# A helical minibinder against a DUF2007 domain protein

The target is a DUF2007 domain-containing protein from Nitrospirota, and the sequence used here may represent one domain of it.

Target sequence: MNGEWVQLLITFDPLEAEMIKDLLESGGIPVVLRSSKVSPYPVNIGKIGEIKVLVKKEDQEAAEEFLREDSHSTGS

The site is mostly helical. One target helix presents Leu15, Met19, Ile20 and Leu23 among the acidic Glu16, Glu18 and Asp22, and runs on to Ser26 and Gly27. Another contributes Glu65, Phe66 and Leu67, while loops add Asp13, Arg68, Glu69 and Asp70.

The binder is a 92-residue minibinder that meets this surface with its first two helices and the loop between them.

Starting binder: SSEEEEERFRRFIRILERVMRLLRRAFKRGKASRKFVERQARRLRDELEAVGISPEELEELIRELARRNGLSPSQTEFIIAVFLEELFGEED

Computed backbone of the complex, before any changes:
């Protein structure tokens, strides 16, 4: 397991996490999902069910471009 | 129980809309193969069973949510065909 894994994004939807992993891997980018299963405290509500989508540091820019849906202008 | 049914329906709508957005990305990148779309449909099986809607209702929801999220009519019909087959086709 060489290389550094960096956080690409966070989601609270396990279905979305699996779909993003599936999409990135279809493009040749390895993905690791790390989930936070339970928090007993309300202060961690934003982290309950949090799933981190991790990619290798060398793949971060490619993965971000692959998932980019925001377009300033799609043109024609 | 009526409130629970409504909450299950709203959850399903949110999930389905996120799926449409993912499929839009997949289409933009040339990765929305039939197998890819089939896998996404299968991931929704449990949520669909929980909400208990008809094939016709699912079709209408997909058409509306796909349109709102930038999928073309042809992409939308493709998604509908695959989803209905995977989720309402013979499973037994």
């Amino acid at each position: 397991m060489n290389g550094e894994w960096v956080q690409l994004l966070i989601t609270f939807d396990p279905l979305e996490a699996e779909m993003i992993k599936d999409l990135l891997e279809s493009g040749g980018i390895p993905v690791v999902l790390r989930s936070s299963k339970v928090s007993p405290y309300p202060v961690n509500i934003g982290k309950i069910g949090e799933i981190k989508v991790l990619v290798k540091k060398e793949d971060q820019e490619a993965a971000e471009e692959f998932l980019r849906e925001d377009s300033h202008s799609t043109g024609s | 129980s009526s409130e629970e049914e409504e909450e299950r329906f709203r959850r399903f709508i949110r999930i389905l809309e996120r799926v449409m957005r993912l499929l839009r990305r997949a289409f933009k990148r040339g990765k929305a193969s039939r197998k890819f779309v089939e896998r996404q449909a299968r991931r929704l099986r449990d949520e669909l069973e929980a909400v208990g809607i008809s094939p016709e209702e699912l079709e209408e929801l997909i058409r509306e949510l796909a349109r709102r999220n930038g999928l073309s009519p042809s992409q939308t019909e493709f998604i509908i065909a695959v989803f209905l087959e995977e989720l309402f086709g013979e499973e037994d």

All structures and binding outcomes here are computed from models of the complex, and none is measured. Each step makes substitutions in the best binder so far, called the template, and is judged against it.

## Step 1: R25L

Binder Arg25, in helix 1, rests against target Glu69. Put simply, R25L is predicted to make the binder stick more tightly.

Leu25 keeps the Glu69 contact and also reaches target Leu67. The arginine formed no salt bridge there, so a branched hydrocarbon probably gives up little while covering more nonpolar surface. R25L enters the template.

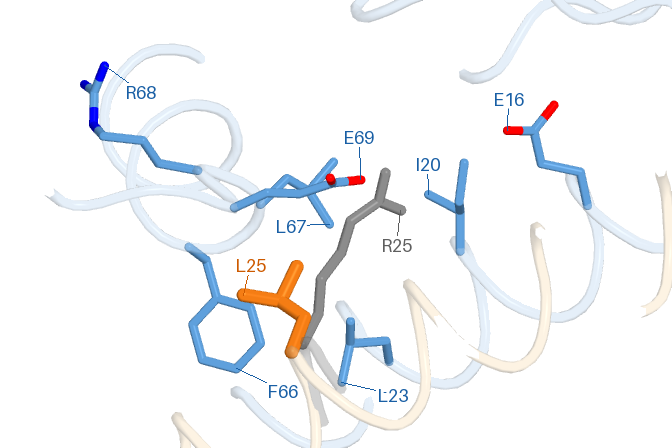
R25L near target Leu67 and Glu69, with the old side chain in gray, the new one in orange and target residues in blue. Dashes in these pictures mark polar contacts in a single prediction; only those that persist from model to model count as bonds in the text.

## Step 2: R14E, V19A and Q40I

In binder helix 1, Arg14 has no lasting target contact and Val19 touches target Met19. Gln40, in helix 2, hydrogen-bonds to target Asp22. With these substitutions, the binder appears in the model to bind more tightly.

Glu14 stays clear of the target. Ala19 and Ile40 both lie against target Met19, which binder Ile15 now touches too. A closer nonpolar fit around the methionine may outweigh the lost hydrogen bond, although no single substitution can be credited. All three are carried forward.

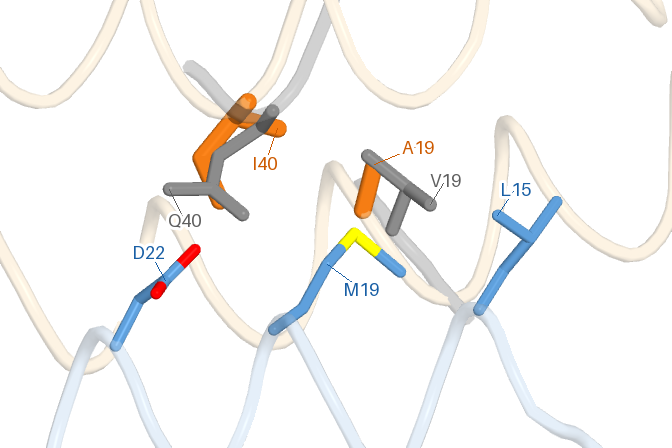
Q40I and V19A with target Leu15, Met19 and Asp22.

## Step 3: R43T

Binder Arg43, in helix 2, lies along target Glu18 and forms salt bridges with it and Asp22. If the binder acquires R43T, the complex is expected to be less stable.

Thr43 touches target Leu15, Glu18 and Met19, but a short, neutral side chain cannot pair with their neighboring charges as arginine does. The new packing apparently fails to repay the lost salt bridges, and Arg43 stays.

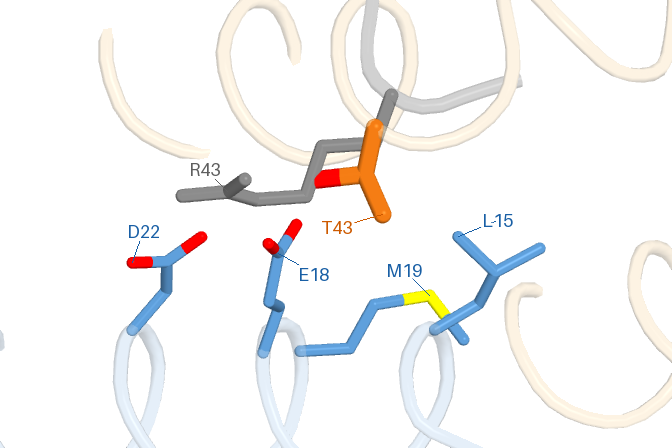
R43T with target Leu15, Glu18, Met19 and Asp22.

## Step 4: L25D and I40K

Binder Leu25 by now contacts target Leu23, Leu67 and Glu69, while Ile40 covers target Met19. For the L25D/I40K variant, predicted affinity falls steeply.

The model finds no reliable binding arrangement, so new contacts cannot be read. Both substitutions put charge against nonpolar surface, where shedding water is costly, and Asp25 might also repel target Glu69. Either or both could be responsible, and the template is unchanged.

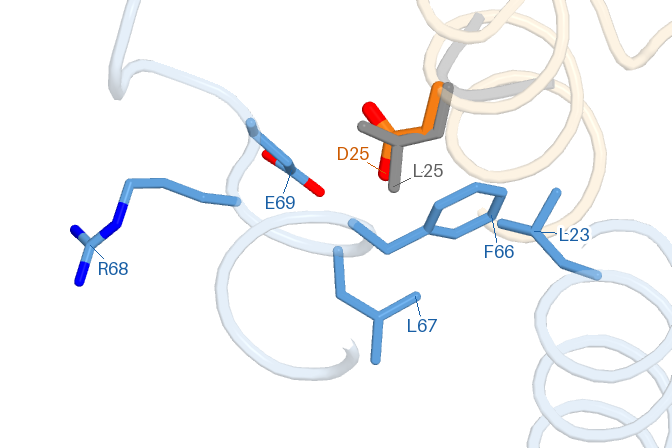
L25D, superimposed on the template's pose, with target Leu23, Leu67 and Glu69.

## Step 5: F36L and A66G

Binder Phe36, in helix 2, sits against target Asp22 and Leu23. Ala66, in helix 3, has no persistent contact with the target. Computationally, the binder carrying F36L and A66G binds more favorably than the template.

Leu36 retains those contacts and adds target Ser26, and binder Leu22 gains a contact with target Leu23. The smaller leucine may let the helices settle together more snugly than the rigid ring does. Gly66 remains off the interface, but its contribution is not tested separately. Both join the template.

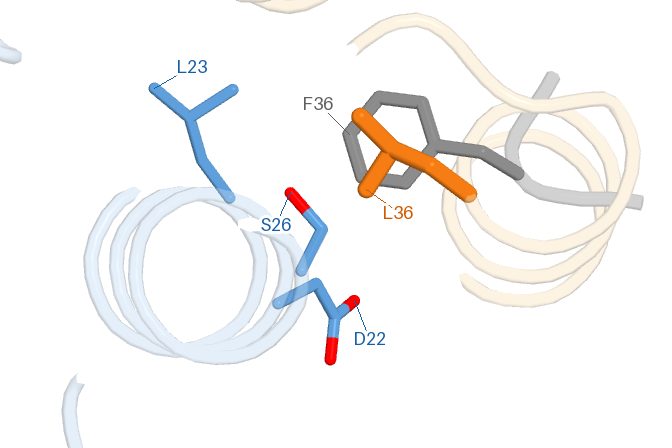
F36L with target Asp22, Leu23 and Ser26.

## Step 6: L22Q and K31N

Binder Leu22, in helix 1, nestles against target Met19, Ile20 and Leu23. Lys31, in the following loop, touches target Gly27 and Phe66. The prediction for L22Q with K31N is much worse binding.

No dependable placement of the binder emerges. A glutamine amide amid these nonpolar side chains would lack hydrogen-bond partners, which makes L22Q the likelier cause, though the shorter Asn31 may contribute. Neither is kept.

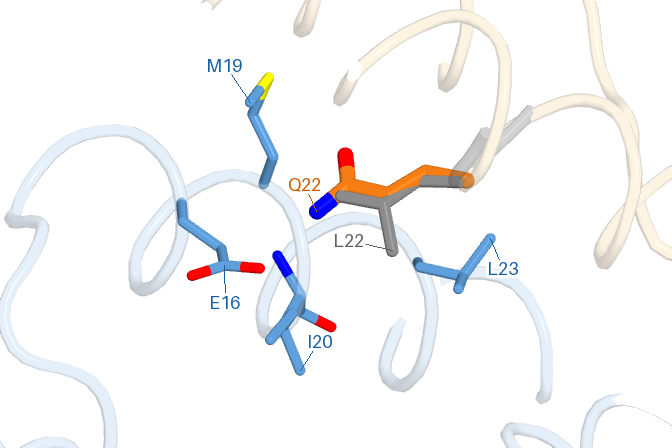
L22Q, overlaid on the template's pose, with target Met19, Ile20 and Leu23.

## Step 7: E17D

Binder Glu17 belongs to helix 1 but does not steadily touch the target. In short, E17D is predicted to leave the binder sticking about as tightly as before.

Asp17 makes no contact either. Shortening a side chain outside the interface while preserving its charge presumably changes little. The template retains Glu17.

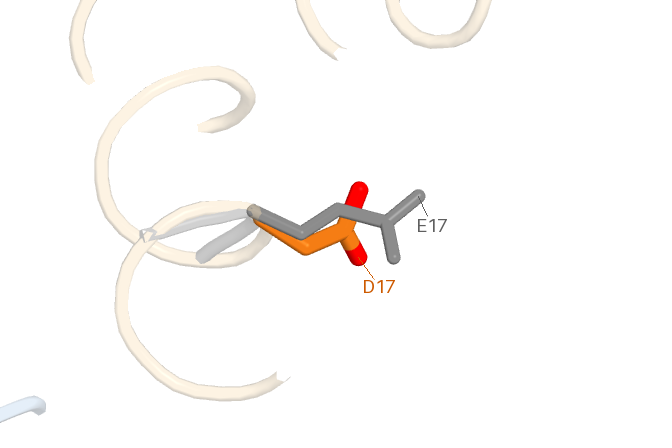
E17D, with no target residue close enough to be drawn.

## Step 8: E6R, R18F and K28R

All three positions lie in binder helix 1. Glu6 is off the interface, Arg18 forms salt bridges with target Asp13 and Glu16, and Lys28 pairs with target Asp70. With these substitutions, the modeled binder appears to bind about as tightly as the template.

Phe18 loses the salt bridges but spreads over target Glu16, Met19 and Ile20. Arg28 only grazes target Asp70, and Arg6 makes no contact. Added nonpolar packing may offset the lost charge pairing. None is adopted.

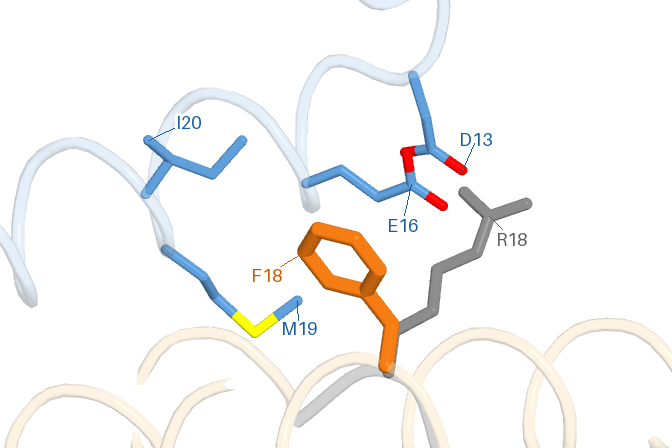
R18F with target Asp13, Glu16, Met19 and Ile20.

## Step 9: L25I, E38R and T76I

Binder Leu25 rests on target Leu23, Leu67 and Glu69. Glu38 in helix 2 and Thr76 in helix 4 have no regular target contacts. Assuming the binder acquires all three substitutions, the complex is expected to be about as stable as before.

Ile25 keeps the leucine's partners and adds target Phe66, while binder Lys31 picks up target Ser26. Arg38 and Ile76 stay off the interface. The extra contacts bring no evident gain, perhaps because the two isomers bury similar surface. The template stands.

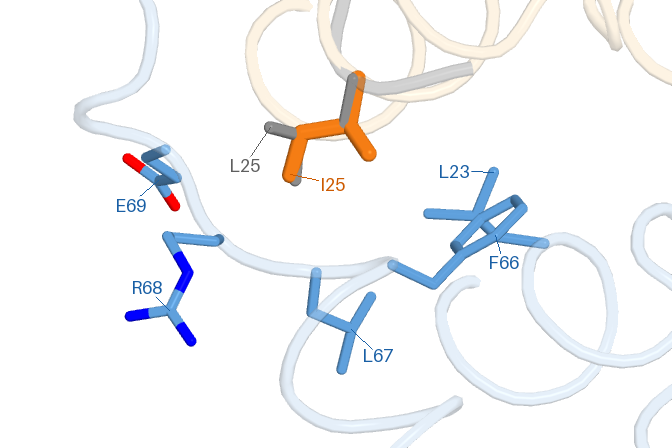
L25I with target Leu23, Phe66, Leu67 and Glu69.

## Step 10: A19H, A26L and R29L

In binder helix 1, Ala19 touches target Met19, and Ala26 just brushes target Leu23 and Phe66. Arg29 lies on target Phe66 and hydrogen-bonds to the backbone of Glu65, Phe66 and Arg68, despite the nearby positive charge of the last. For this variant, computed affinity drops sharply.

The model cannot settle on a complex. Leucine cannot supply the arginine's hydrogen bonds, and replacing either alanine with a bulkier residue could push the surfaces apart. These effects cannot be separated, and all three substitutions are dropped.

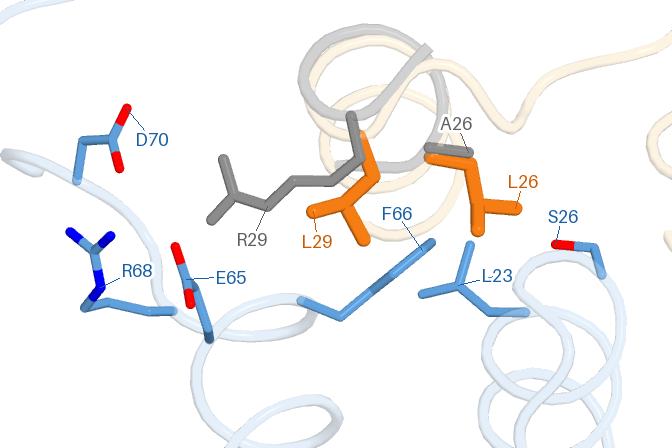
R29L and A26L, placed on the template's pose, with target Leu23, Glu65, Phe66 and Arg68.

## Step 11: R18F and I80V

Binder Arg18 pairs with target Asp13 and Glu16, while Ile80, in helix 4, lies outside the interface. In the calculation, the binder carrying R18F and I80V binds comparably to the template.

Phe18 again covers target Glu16, Met19 and Ile20, and Val80 makes no contact. With binder Lys28 intact this time, an even trade of charge pairing for packing at position 18 looks more likely. Neither substitution is retained.

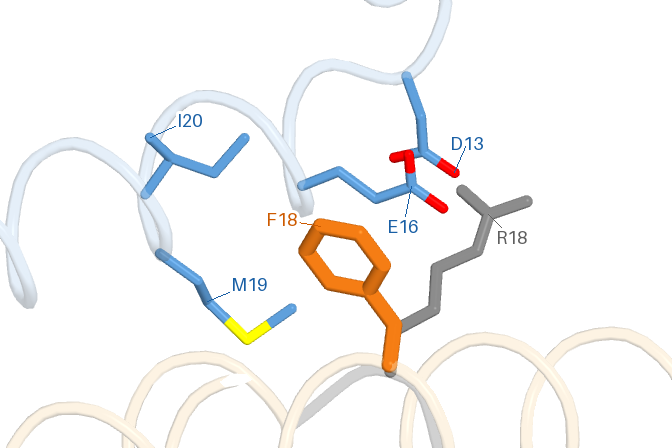
R18F beside target Asp13, Glu16, Met19 and Ile20.

## Step 12: L25I

Binder Leu25, against target Leu23, Leu67 and Glu69, is now changed alone. L25I is predicted to make no real difference to binding.

Ile25 once more adds target Phe66 to these contacts. The position seems to accept either branching pattern in a nonpolar side chain of this size. Leu25 remains.

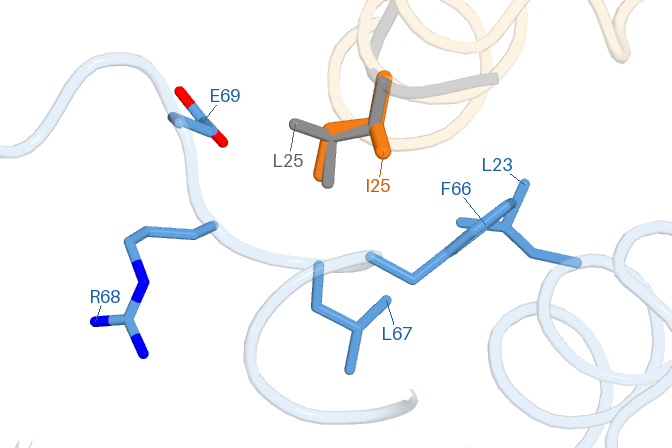
L25I beside target Leu23, Phe66, Leu67 and Glu69.

## Step 13: R18F and D92Q

The substitutions replace binder Arg18, the partner of target Asp13 and Glu16, and the C-terminal Asp92, which has no steady target contact. Put simply, the binder is predicted to stick about as well as before.

Phe18 meets target Glu16, Met19 and Ile20, and Gln92 stays free of the target. The recurring result suggests that position 18 can serve either the acidic rim or the adjacent nonpolar patch. The template is unchanged.

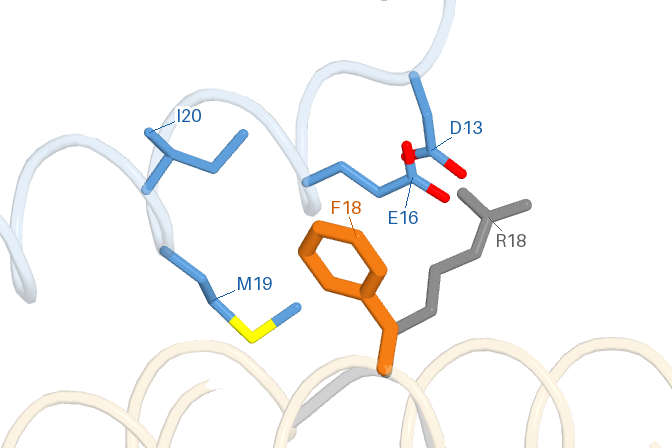
R18F among target Asp13, Glu16, Met19 and Ile20.

## Step 14: L22M and L25F

Binder Leu22 contacts target Met19, Ile20 and Leu23, and binder Leu25 contacts target Leu23, Leu67 and Glu69. With L22M and L25F, the binder appears by prediction to bind far less tightly.

No trustworthy pose is found, although both replacements are nonpolar. Shape probably matters here: methionine is longer and unbranched, and phenylalanine is broad and rigid. Which is less well tolerated is unresolved, and both leucines stay.

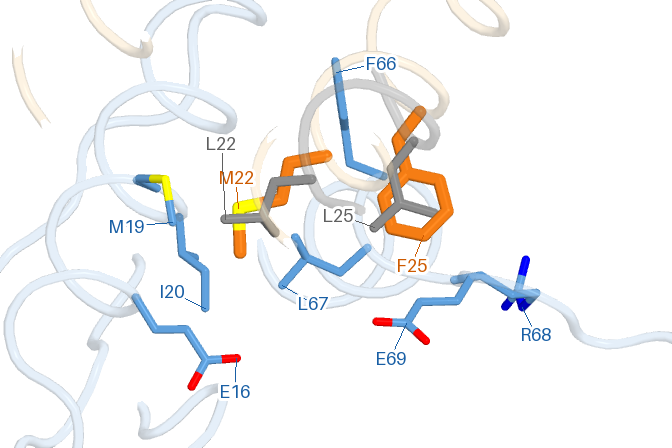
L25F and L22M, superimposed on the template's pose, with target Met19, Ile20, Leu67 and Glu69.

## Step 15: K31N, L36I and E47K

Binder Lys31 touches target Gly27 and Phe66, and Leu36 touches target Asp22, Leu23 and Ser26. Glu47, in helix 2, lies against target Leu15. If the binder acquires these substitutions, the modeled complex becomes less stable.

Asn31 loses target Gly27 and Ile36 loses target Asp22, while Lys47 still reaches target Leu15. Thinner packing may explain the decline, though the charge reversal could also matter. None is kept. Because a complex still forms with Asn31, this step strengthens the suspicion that L22Q drives the larger loss in step 6.

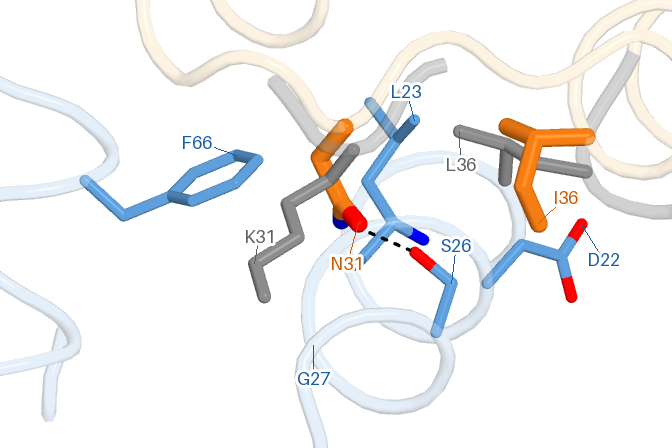
L36I and K31N with target Asp22, Leu23, Ser26, Gly27 and Phe66.

## Step 16: A19R

Binder Ala19 presents its methyl group to target Met19. For the A19R variant, predicted affinity falls far below that of the template.

The model yields no credible bound arrangement, and here a single substitution is responsible. The position accommodates valine and alanine, so a long, charged side chain probably finds neither room nor water against the methionine. This also fits the loss seen with the histidine-containing variant in step 10. Ala19 stays.

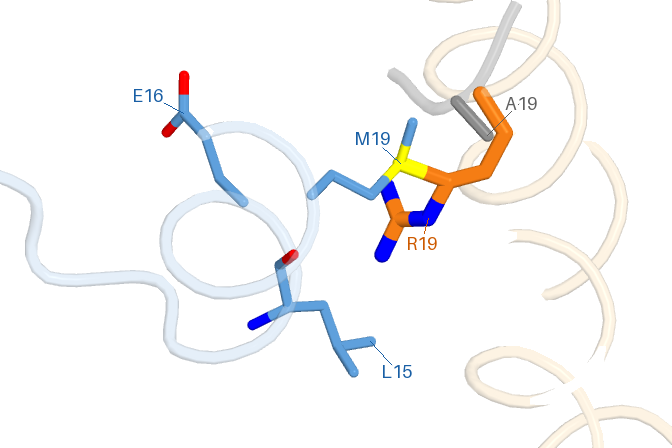
A19R, overlaid on the template's pose, with target Leu15, Glu16 and Met19.

## The resulting design

The best design is the template from step 5, carrying R14E, V19A, R25L, F36L, Q40I and A66G. It is predicted to bind far better than the starting binder, and its interface is modeled with confidence.

Final binder: SSEEEEERFRRFIEILERAMRLLRLAFKRGKASRKLVERIARRLRDELEAVGISPEELEELIRELGRRNGLSPSQTEFIIAVFLEELFGEED

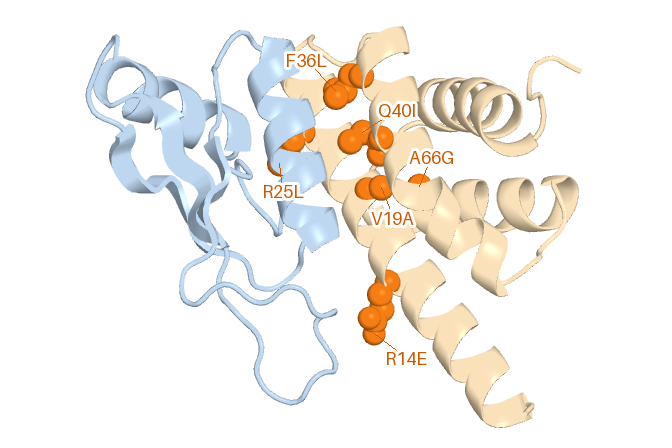
The final complex, with the target in pale blue, the binder in pale orange and side chains that differ from the start as orange spheres.

## What the target asks of a binder

The predictions favor a closely fitted aliphatic center. Binder Ile15, Ala19, Leu22 and Ile40 gather around target Met19, with position 19 best kept small. Binder Leu22, Leu25 and Leu36 cover target Leu23, and position 25 also reaches target Leu67, with leucine or isoleucine serving about equally.

At the acidic rim, they favor binder Arg43 against target Glu18 and Asp22. Binder Arg29 anchors to the target backbone around Phe66, and Arg21 and Lys28 pair with target Glu69 and Asp70, though none of these three is tested alone. Position 18 accepts arginine or phenylalanine.

The clearest things to avoid, according to the predictions, are a large, charged residue at binder position 19 and the loss of Arg43's salt bridges. Combined substitutions also warn against polar groups at 22, acidic ones at 25, charge at 40, and longer or bulkier side chains at 22, 25 and 26, even nonpolar ones.